Interviewer: The site is a largely helical face of a bacterial S23 ribosomal protein, where nonpolar side chains lie among charged ones. How does a nanobody cover the greasy parts without leaving a charge stranded?

Designer: It has to match shape and polarity together, since burying a charge without a partner is costly. Every structure and outcome here is computed, and none rests on a binding measurement.

Interviewer: The target sequence is: MYKALRELRDFGFRDQITRSGLSIPSNIAEGMSRFSNKDKRHFLVIARGSCAELRTQVYIGIEIGYINEQQGRHWLQETRDISAMLHGLITTLNDEQNAAS

The starting nanobody is: EVQLVESGGGLVQPGGSLRLSCAASGRSLDDFIMGWYRQAPGKGRELVAGILGGEGLKGYADSVKGRFTISRDNAKNTLYLQMNSLRPEDTAVYYCAFRDLLVLVLSGGDGTYWGQGTLVTVSS

Modelled complex:
Amino acid sequence: MYKALRELRDFGFRDQITRSGLSIPSNIAEGMSRFSNKDKRHFLVIARGSCAELRTQVYIGIEIGYINEQQGRHWLQETRDISAMLHGLITTLNDEQNAAS
Amino acid sequence: EVQLVESGGGLVQPGGSLRLSCAASGRSLDDFIMGWYRQAPGKGRELVAGILGGEGLKGYADSVKGRFTISRDNAKNTLYLQMNSLRPEDTAVYYCAFRDLLVLVLSGGDGTYWGQGTLVTVSS
Repeated sequence: MYKALRELRDFGFRDQITRSGLSIPSNIAEGMSRFSNKDKRHFLVIARGSCAELRTQVYIGIEIGYINEQQGRHWLQETRDISAMLHGLITTLNDEQNAAS
Repeated sequence: EVQLVESGGGLVQPGGSLRLSCAASGRSLDDFIMGWYRQAPGKGRELVAGILGGEGLKGYADSVKGRFTISRDNAKNTLYLQMNSLRPEDTAVYYCAFRDLLVLVLSGGDGTYWGQGTLVTVSS
């Protein structure tokens, strides 16, 4: 994303969307460094929220011509795949929380 | 640079079991968010199961929870999907995927590696 948007001159849009994209792996890494399942889940929920924010920003970027349509559709599909993964991981942490009482 | 080799698909009766394998070469499994996805004819791709590289936290789609188990063997650099209690609705092409989120964020296109797919048919 950073390299693909390097030439975009709307720095406000570029900064917002690249921050959203970076937040996904950053919050996954933060959650996995935590000891408790509650803390792990918290950061995965943040990552999932960033993924939804990114999806909206990619859609807007396509519509206003900032993002190439083929590249944008690829990113939209990636956000769906990543969101499904995060949902599954969050659900596992909920189940482990209940089992551990 | 990363190559994924899938195996283990086939035809099985309802209630049967299959084990899918995805052997990776080129890089350690610890670098990836890994998973199995499936696509039935005329439908979109859906997550089946996933596992984080480092710590190995696992996640499952609701439709397969309790029936499927994802696992990995770091010594063999291989991802597995054990599928038990198979149903006709599990019929699909199954794909393994290895996703490097940092490469995706930096470049926007080359951070996810896919296998070629393996067909699983569950039919009486």

Numbering runs sequentially along each chain, with no antibody scheme. What is each candidate compared with?

Designer: With the parent, meaning the best design so far. Every replacement is in the binder, either in the framework or in one of the loops CDR1, CDR2 and CDR3.

Interviewer: For binding, is M34->V an improvement or a regression over the starting design?

Designer: A predicted improvement, and it becomes the parent. This CDR1 residue only grazes target M85, as methionine or as valine, so the contacts don't explain the gain. The shorter, branched side chain may help support the loop.

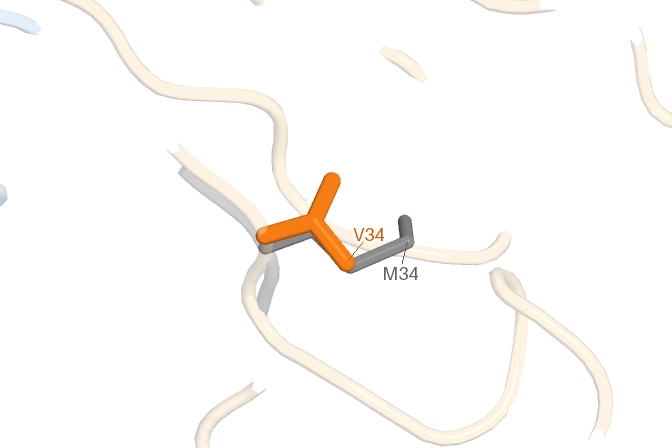
M34->V, with no target residue near enough to draw; close-ups show the old side chain in gray, the new in orange and target residues in blue. Each close-up shows one of several predicted models, with close polar atoms joined by dashes; the text goes by what most predictions agree on, which may be fewer bonds.

Interviewer: How would you rate K58->T/L104->F?

Designer: Most likely beneficial to predicted binding, and both are carried forward. In CDR2, position 58 keeps its backbone hydrogen bond to target T92. In CDR3, L104 lies against target W75 and E78. Phenylalanine retains those contacts and the backbone bond to target M1, and also reaches target L54 and I82, although binder V105 loses touch with target L22. The larger ring plausibly fills a nonpolar hollow better, but neither replacement is tested alone.

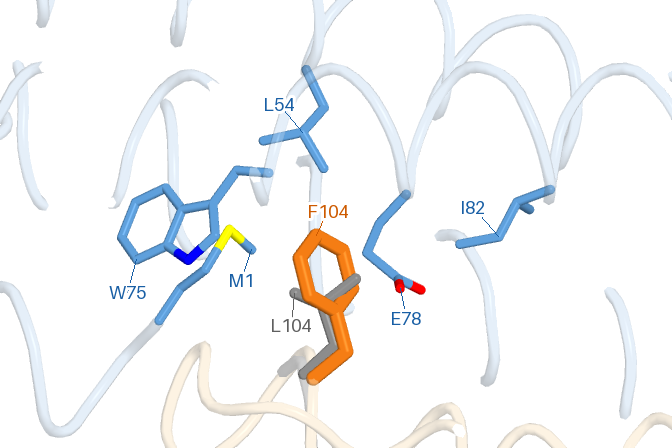
L104->F with target M1, L54, W75, E78 and I82.

Interviewer: Evaluate D110->R: better binder, worse binder or equivalent?

Designer: Equivalent in the prediction, so the parent stays. D110 in CDR3 sits near target E78, negative beside negative. Arginine removes that pairing but only brushes target H74 and forms no salt bridge. Binder L57 gains a contact with target T92. Perhaps water screens the original repulsion enough that relieving it matters little.

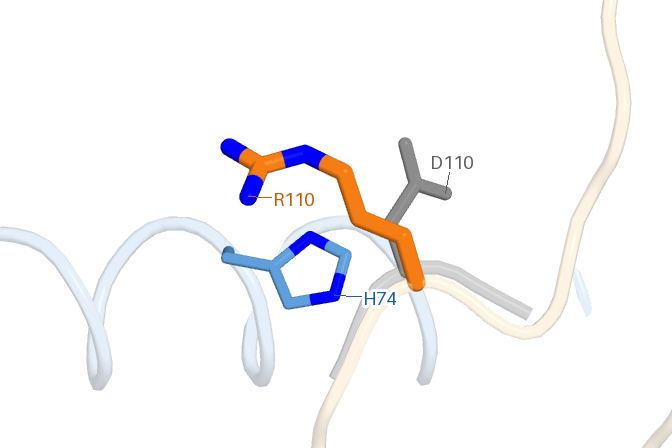
D110->R with target H74.

Interviewer: If the binder carried I51->L, would its predicted binding get stronger?

Designer: No, it is expected to stay about the same, and I51 remains. Both isomers make only marginal contact with target M85 from CDR2. Elsewhere, binder V105 regains target L22 while binder K65 slips off target T91. Moving a branch on so lightly engaged a side chain seems to make little difference.

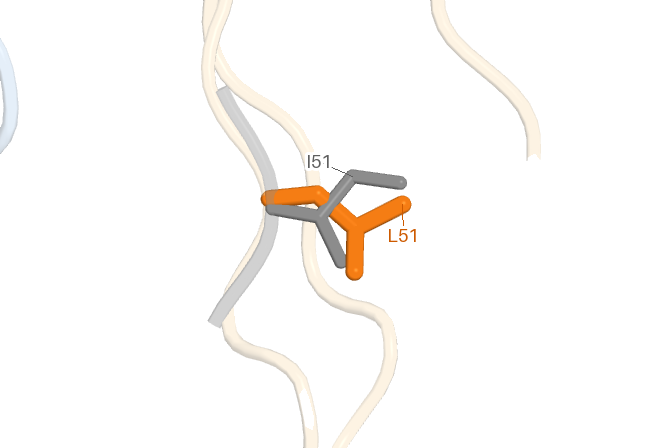
I51->L, with no target residue close enough to be drawn.

Interviewer: Does L57->Y/R99->K/L101->F/L106->I improve recognition of the target?

Designer: No, predicted recognition is far worse, and the candidate is dropped. It has no reliable placement on the target, so I can describe only the parent's contacts. L57 in CDR2 nestles against target M32, L89 and L93. In CDR3, R99 forms salt bridges with target E78 and D81, L101 rests on target P25 and I82, and L106 bonds to the backbone of target M1, Y2 and K3. Aromatic rings could overcrowd the leucine sites, and lysine lacks arginine's broad bonding head, but the blame can't be assigned.

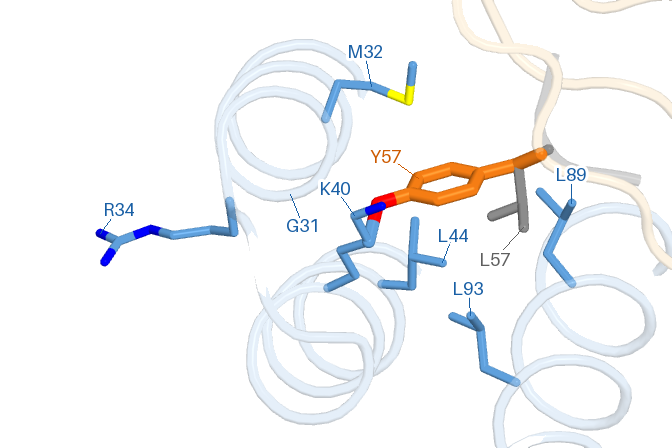
L57->Y with target G31, M32, R34, K40, L44, L89 and L93.

Interviewer: Is I51->P/T58->H/G59->K/G109->S a step forward or back?

Designer: A large step back in the prediction, again without a trustworthy pose, so none is kept. In the parent, I51 grazes target M85, T58 bonds through its backbone to target T92, and G109 in CDR3 skims target H74. G59 in CDR2 lies just off target G88, L89 and T92, where a lysine may not fit. Proline could also distort the strand at 51 by removing a backbone hydrogen bond donor. Either is only a possibility.

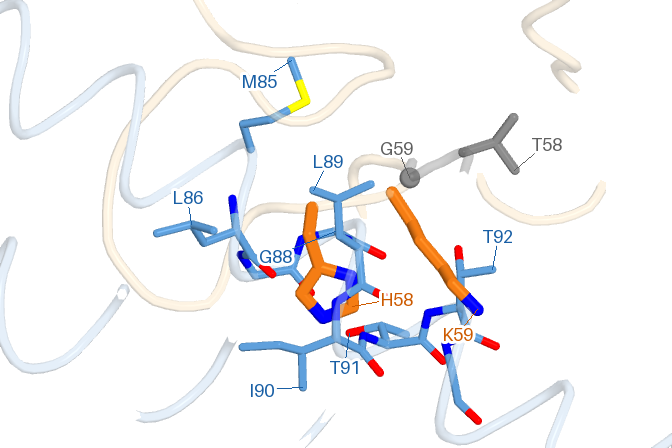
T58->H/G59->K laid onto the parent's pose, with target M85, L86, H87, G88, L89, I90, T91, T92 and L93.

Interviewer: Rate D30->S/E55->D as a change to binding.

Designer: Probably neutral, by the prediction, and the parent stands. Position 30 in CDR1 has no lasting target contact either way. In this parent, E55 in CDR2 leans on target M32. The shorter aspartate does too, and adds a salt bridge to target K40, while binder T112 loses its hydrogen bond to target E78. These may offset each other, or an exposed ion pair may simply be worth little.

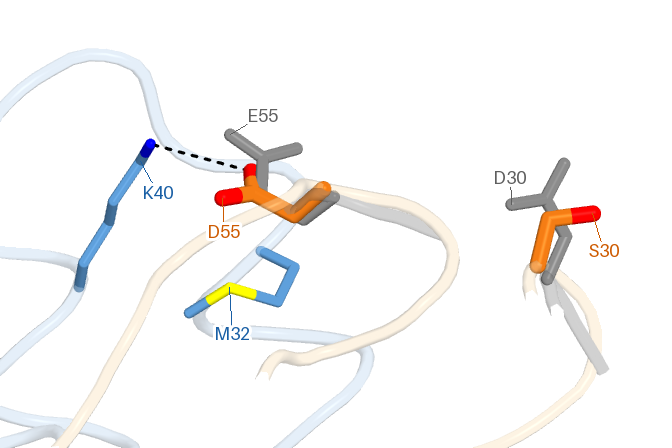
D30->S/E55->D with target M32 and K40.

Interviewer: Is G59->D better, worse or equivalent?

Designer: A far worse binder, as modelled, so glycine stays. G59 lightly touches target G88, L89 and T92, whereas aspartate presses on target G88. Framework contacts also disappear: binder Y37 with target D81, binder L47 with target A84, and binder K65 with target T91. I infer that the helix passes too close to admit this side chain, which wedges the surfaces apart. That would also fit the candidate containing G59->K.

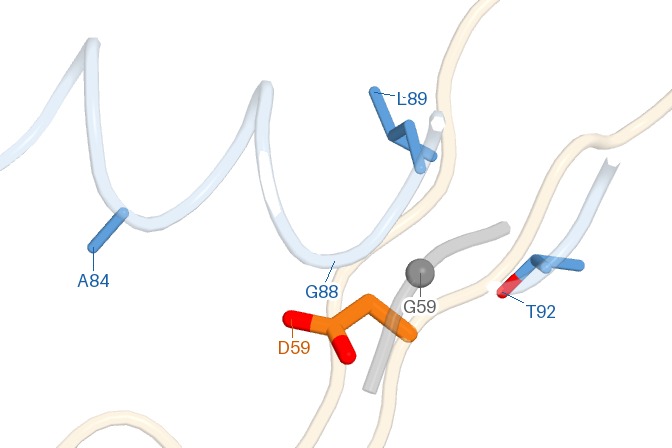
G59->D with target A84, G88, L89 and T92.

Interviewer: Would T58->S be expected to strengthen binding?

Designer: No, predicted binding hardly moves, and threonine is retained. Both residues bond to target T92 through the backbone, so losing threonine's methyl group leaves that interaction available.

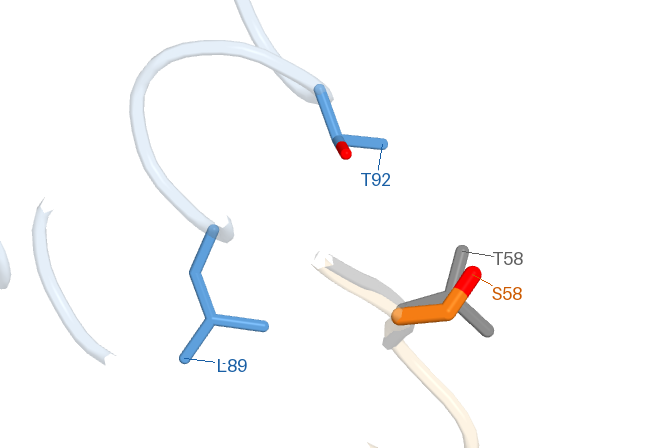
T58->S with target L89 and T92.

Interviewer: Does G108->E confer better recognition?

Designer: No, computed recognition is essentially unaffected, and the parent is unchanged. G108 in CDR3 makes a backbone hydrogen bond to target W75. With glutamate, the backbone bonds to target Q71 instead, and the residue lies against target K3 and A4. Binder L106 loses its backbone bonds to target M1 and Y2, while binder S107 gains one to M1. With other contacts also coming and going, this looks like a rearrangement without net profit.

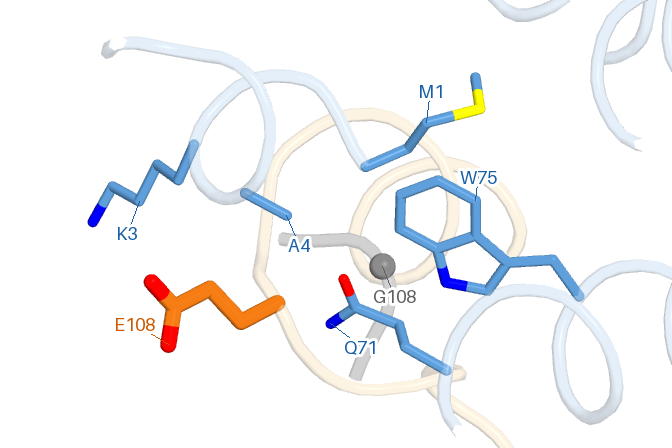
G108->E with target M1, K3, A4, Q71 and W75.

Interviewer: Is I33->M/L101->I/G109->D/G111->A an improvement or a regression?

Designer: A predicted improvement, and all four enter the parent. M33 in CDR1 covers target M85, as isoleucine does. In CDR3, I101 keeps target P25 and I82 and adds I24, extending the nonpolar contact. D109 forms a hydrogen bond to target Q71, where glycine merely skims target H74. Position 111 has no steady contact before or after.

Elsewhere, the backbone bond to target T92 passes from binder T58 to Y60, binder Y37 and K65 gain hydrogen bonds to target D81 and T91 respectively, and binder D110 no longer sits close to target E78. The gain belongs to the set, since no member is isolated.

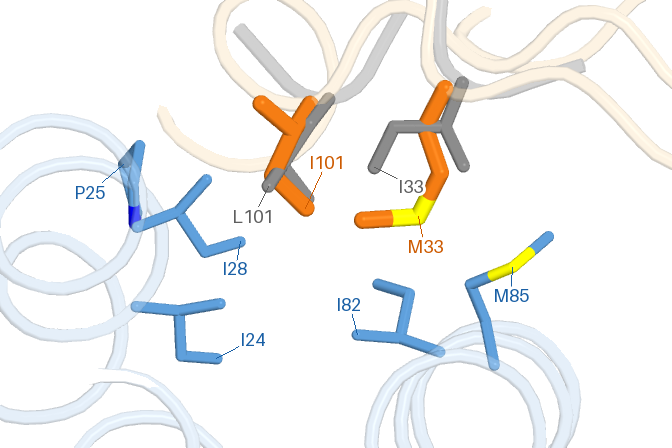
I33->M/L101->I with target I24, P25, I28, I82 and M85.

Interviewer: What rating does V105->I get?

Designer: Most likely harmful to predicted binding, so valine stays. Either residue at this CDR3 position bonds to the backbone of target M1 and Y2 and fits against target Y2, G21 and P25. With isoleucine, though, binder I101 loses target P25 and binder D109 loses target Q71. The extra carbon finds no new partner and may nudge the loop out of place.

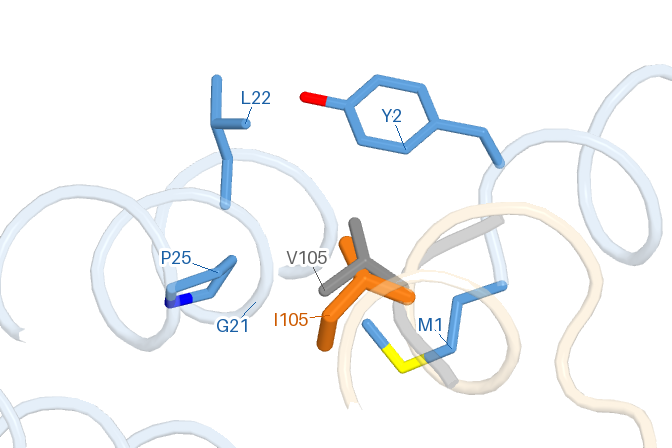
V105->I with target M1, Y2, G21, L22 and P25.

Interviewer: Evaluate D109->L against the parent.

Designer: A worse binder in the prediction, and it is set aside. Aspartate's hydrogen bond to target Q71 gives way to a glancing contact with target H74, and binder F104 loses touch with target T79. Leucine seems to bring nonpolar bulk to a spot with little to bury it against.

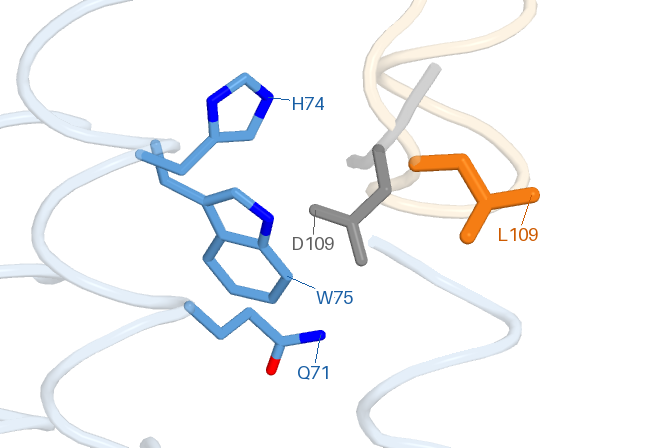
D109->L with target Q71, H74 and W75.

Interviewer: If the binder carried L106->N, would it be expected to hold on more tightly?

Designer: No, binding is predicted to weaken, so leucine remains. Asparagine preserves the backbone bonds to target M1, Y2 and K3 and even adds packing against K3, so the contacts don't account for the loss. Leucine may better favor the extended backbone shape that such pairing needs.

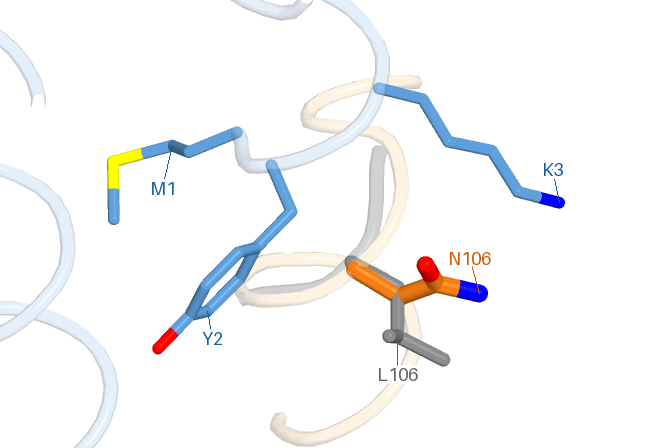
L106->N with target M1, Y2 and K3.

Interviewer: Does G59->R/T112->L help the binder recognize the target?

Designer: No, predicted recognition worsens greatly, no dependable pose emerges, and both are discarded. In the parent, G59 faces the target helix around G88, and T112 in CDR3 hydrogen bonds to target E78, which leucine's side chain cannot do. Crowding by arginine is my main suspect, given the result for aspartate at 59, but this pair doesn't separate the causes.

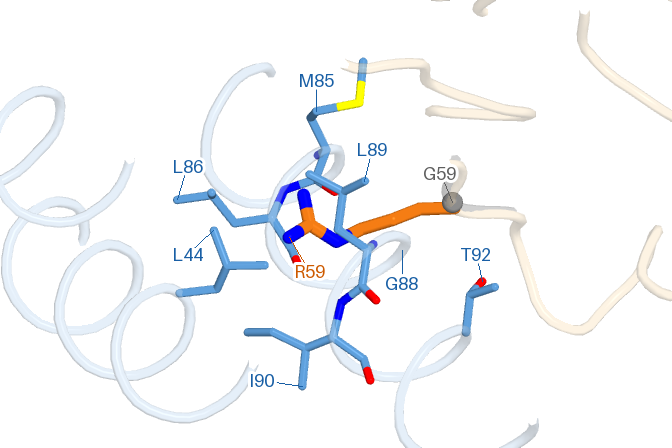
G59->R laid onto the parent's pose, with target L44, M85, L86, G88, L89, I90 and T92.

Interviewer: For binding, is D109->S a gain or a loss?

Designer: Neither; it is predicted to perform on par, and the parent keeps aspartate. Serine gives up the bond to target Q71 and only brushes target H74 and W75. That bond therefore looks dispensable, and leucine's penalty more likely reflects its size or greasiness.

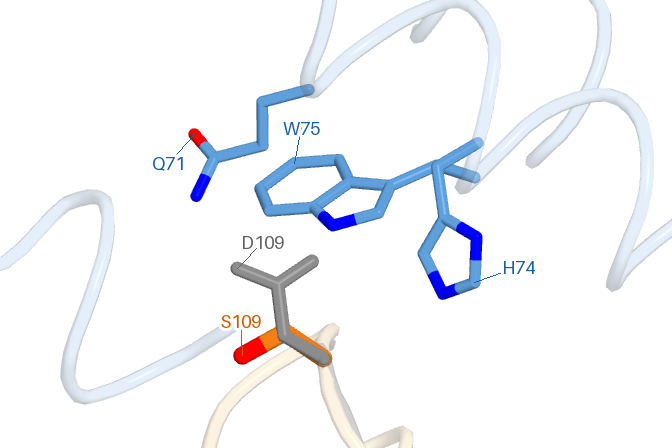
D109->S with target Q71, H74 and W75.

Interviewer: Which design comes out best overall?

Designer: The one carrying I33->M/M34->V/K58->T/L101->I/L104->F/G109->D/G111->A. It is predicted to bind far better than the start, with a confidently modelled interface.

Its sequence is: EVQLVESGGGLVQPGGSLRLSCAASGRSLDDFMVGWYRQAPGKGRELVAGILGGEGLTGYADSVKGRFTISRDNAKNTLYLQMNSLRPEDTAVYYCAFRDILVFVLSGDDATYWGQGTLVTVSS

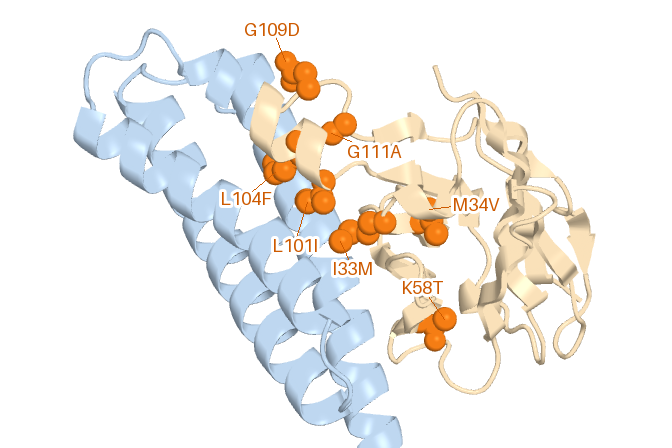
The whole final complex, with the target in pale blue, the binder in pale orange and side chains that differ from the start as orange spheres.

Interviewer: So what does this target want from a binder?

Designer: The predictions favor nonpolar side chains fitted closely to its helices. Binder M33 and L47 cover target M85, L52 and L57 meet target M32 and L89, I101 and L102 meet target P25, and the ring of F104 reaches target L54, W75 and I82. Binder residues 104 to 107 pair with the backbone at the target's N-terminus, where valine is preferred to isoleucine at 105 and leucine to asparagine at 106.

Among the charges, binder R45 and R99 answer target D81, with R99 also engaging target E78, while binder E55 and K65 pair with target K40 and D95. These appear in the best model, though their individual worth is untested.

The predictions also favor glycine at binder position 59 and a small polar residue at 109. They argue against a charged or bulky side chain at 59, greasy bulk at 109, and assuming that an added contact will improve predicted binding.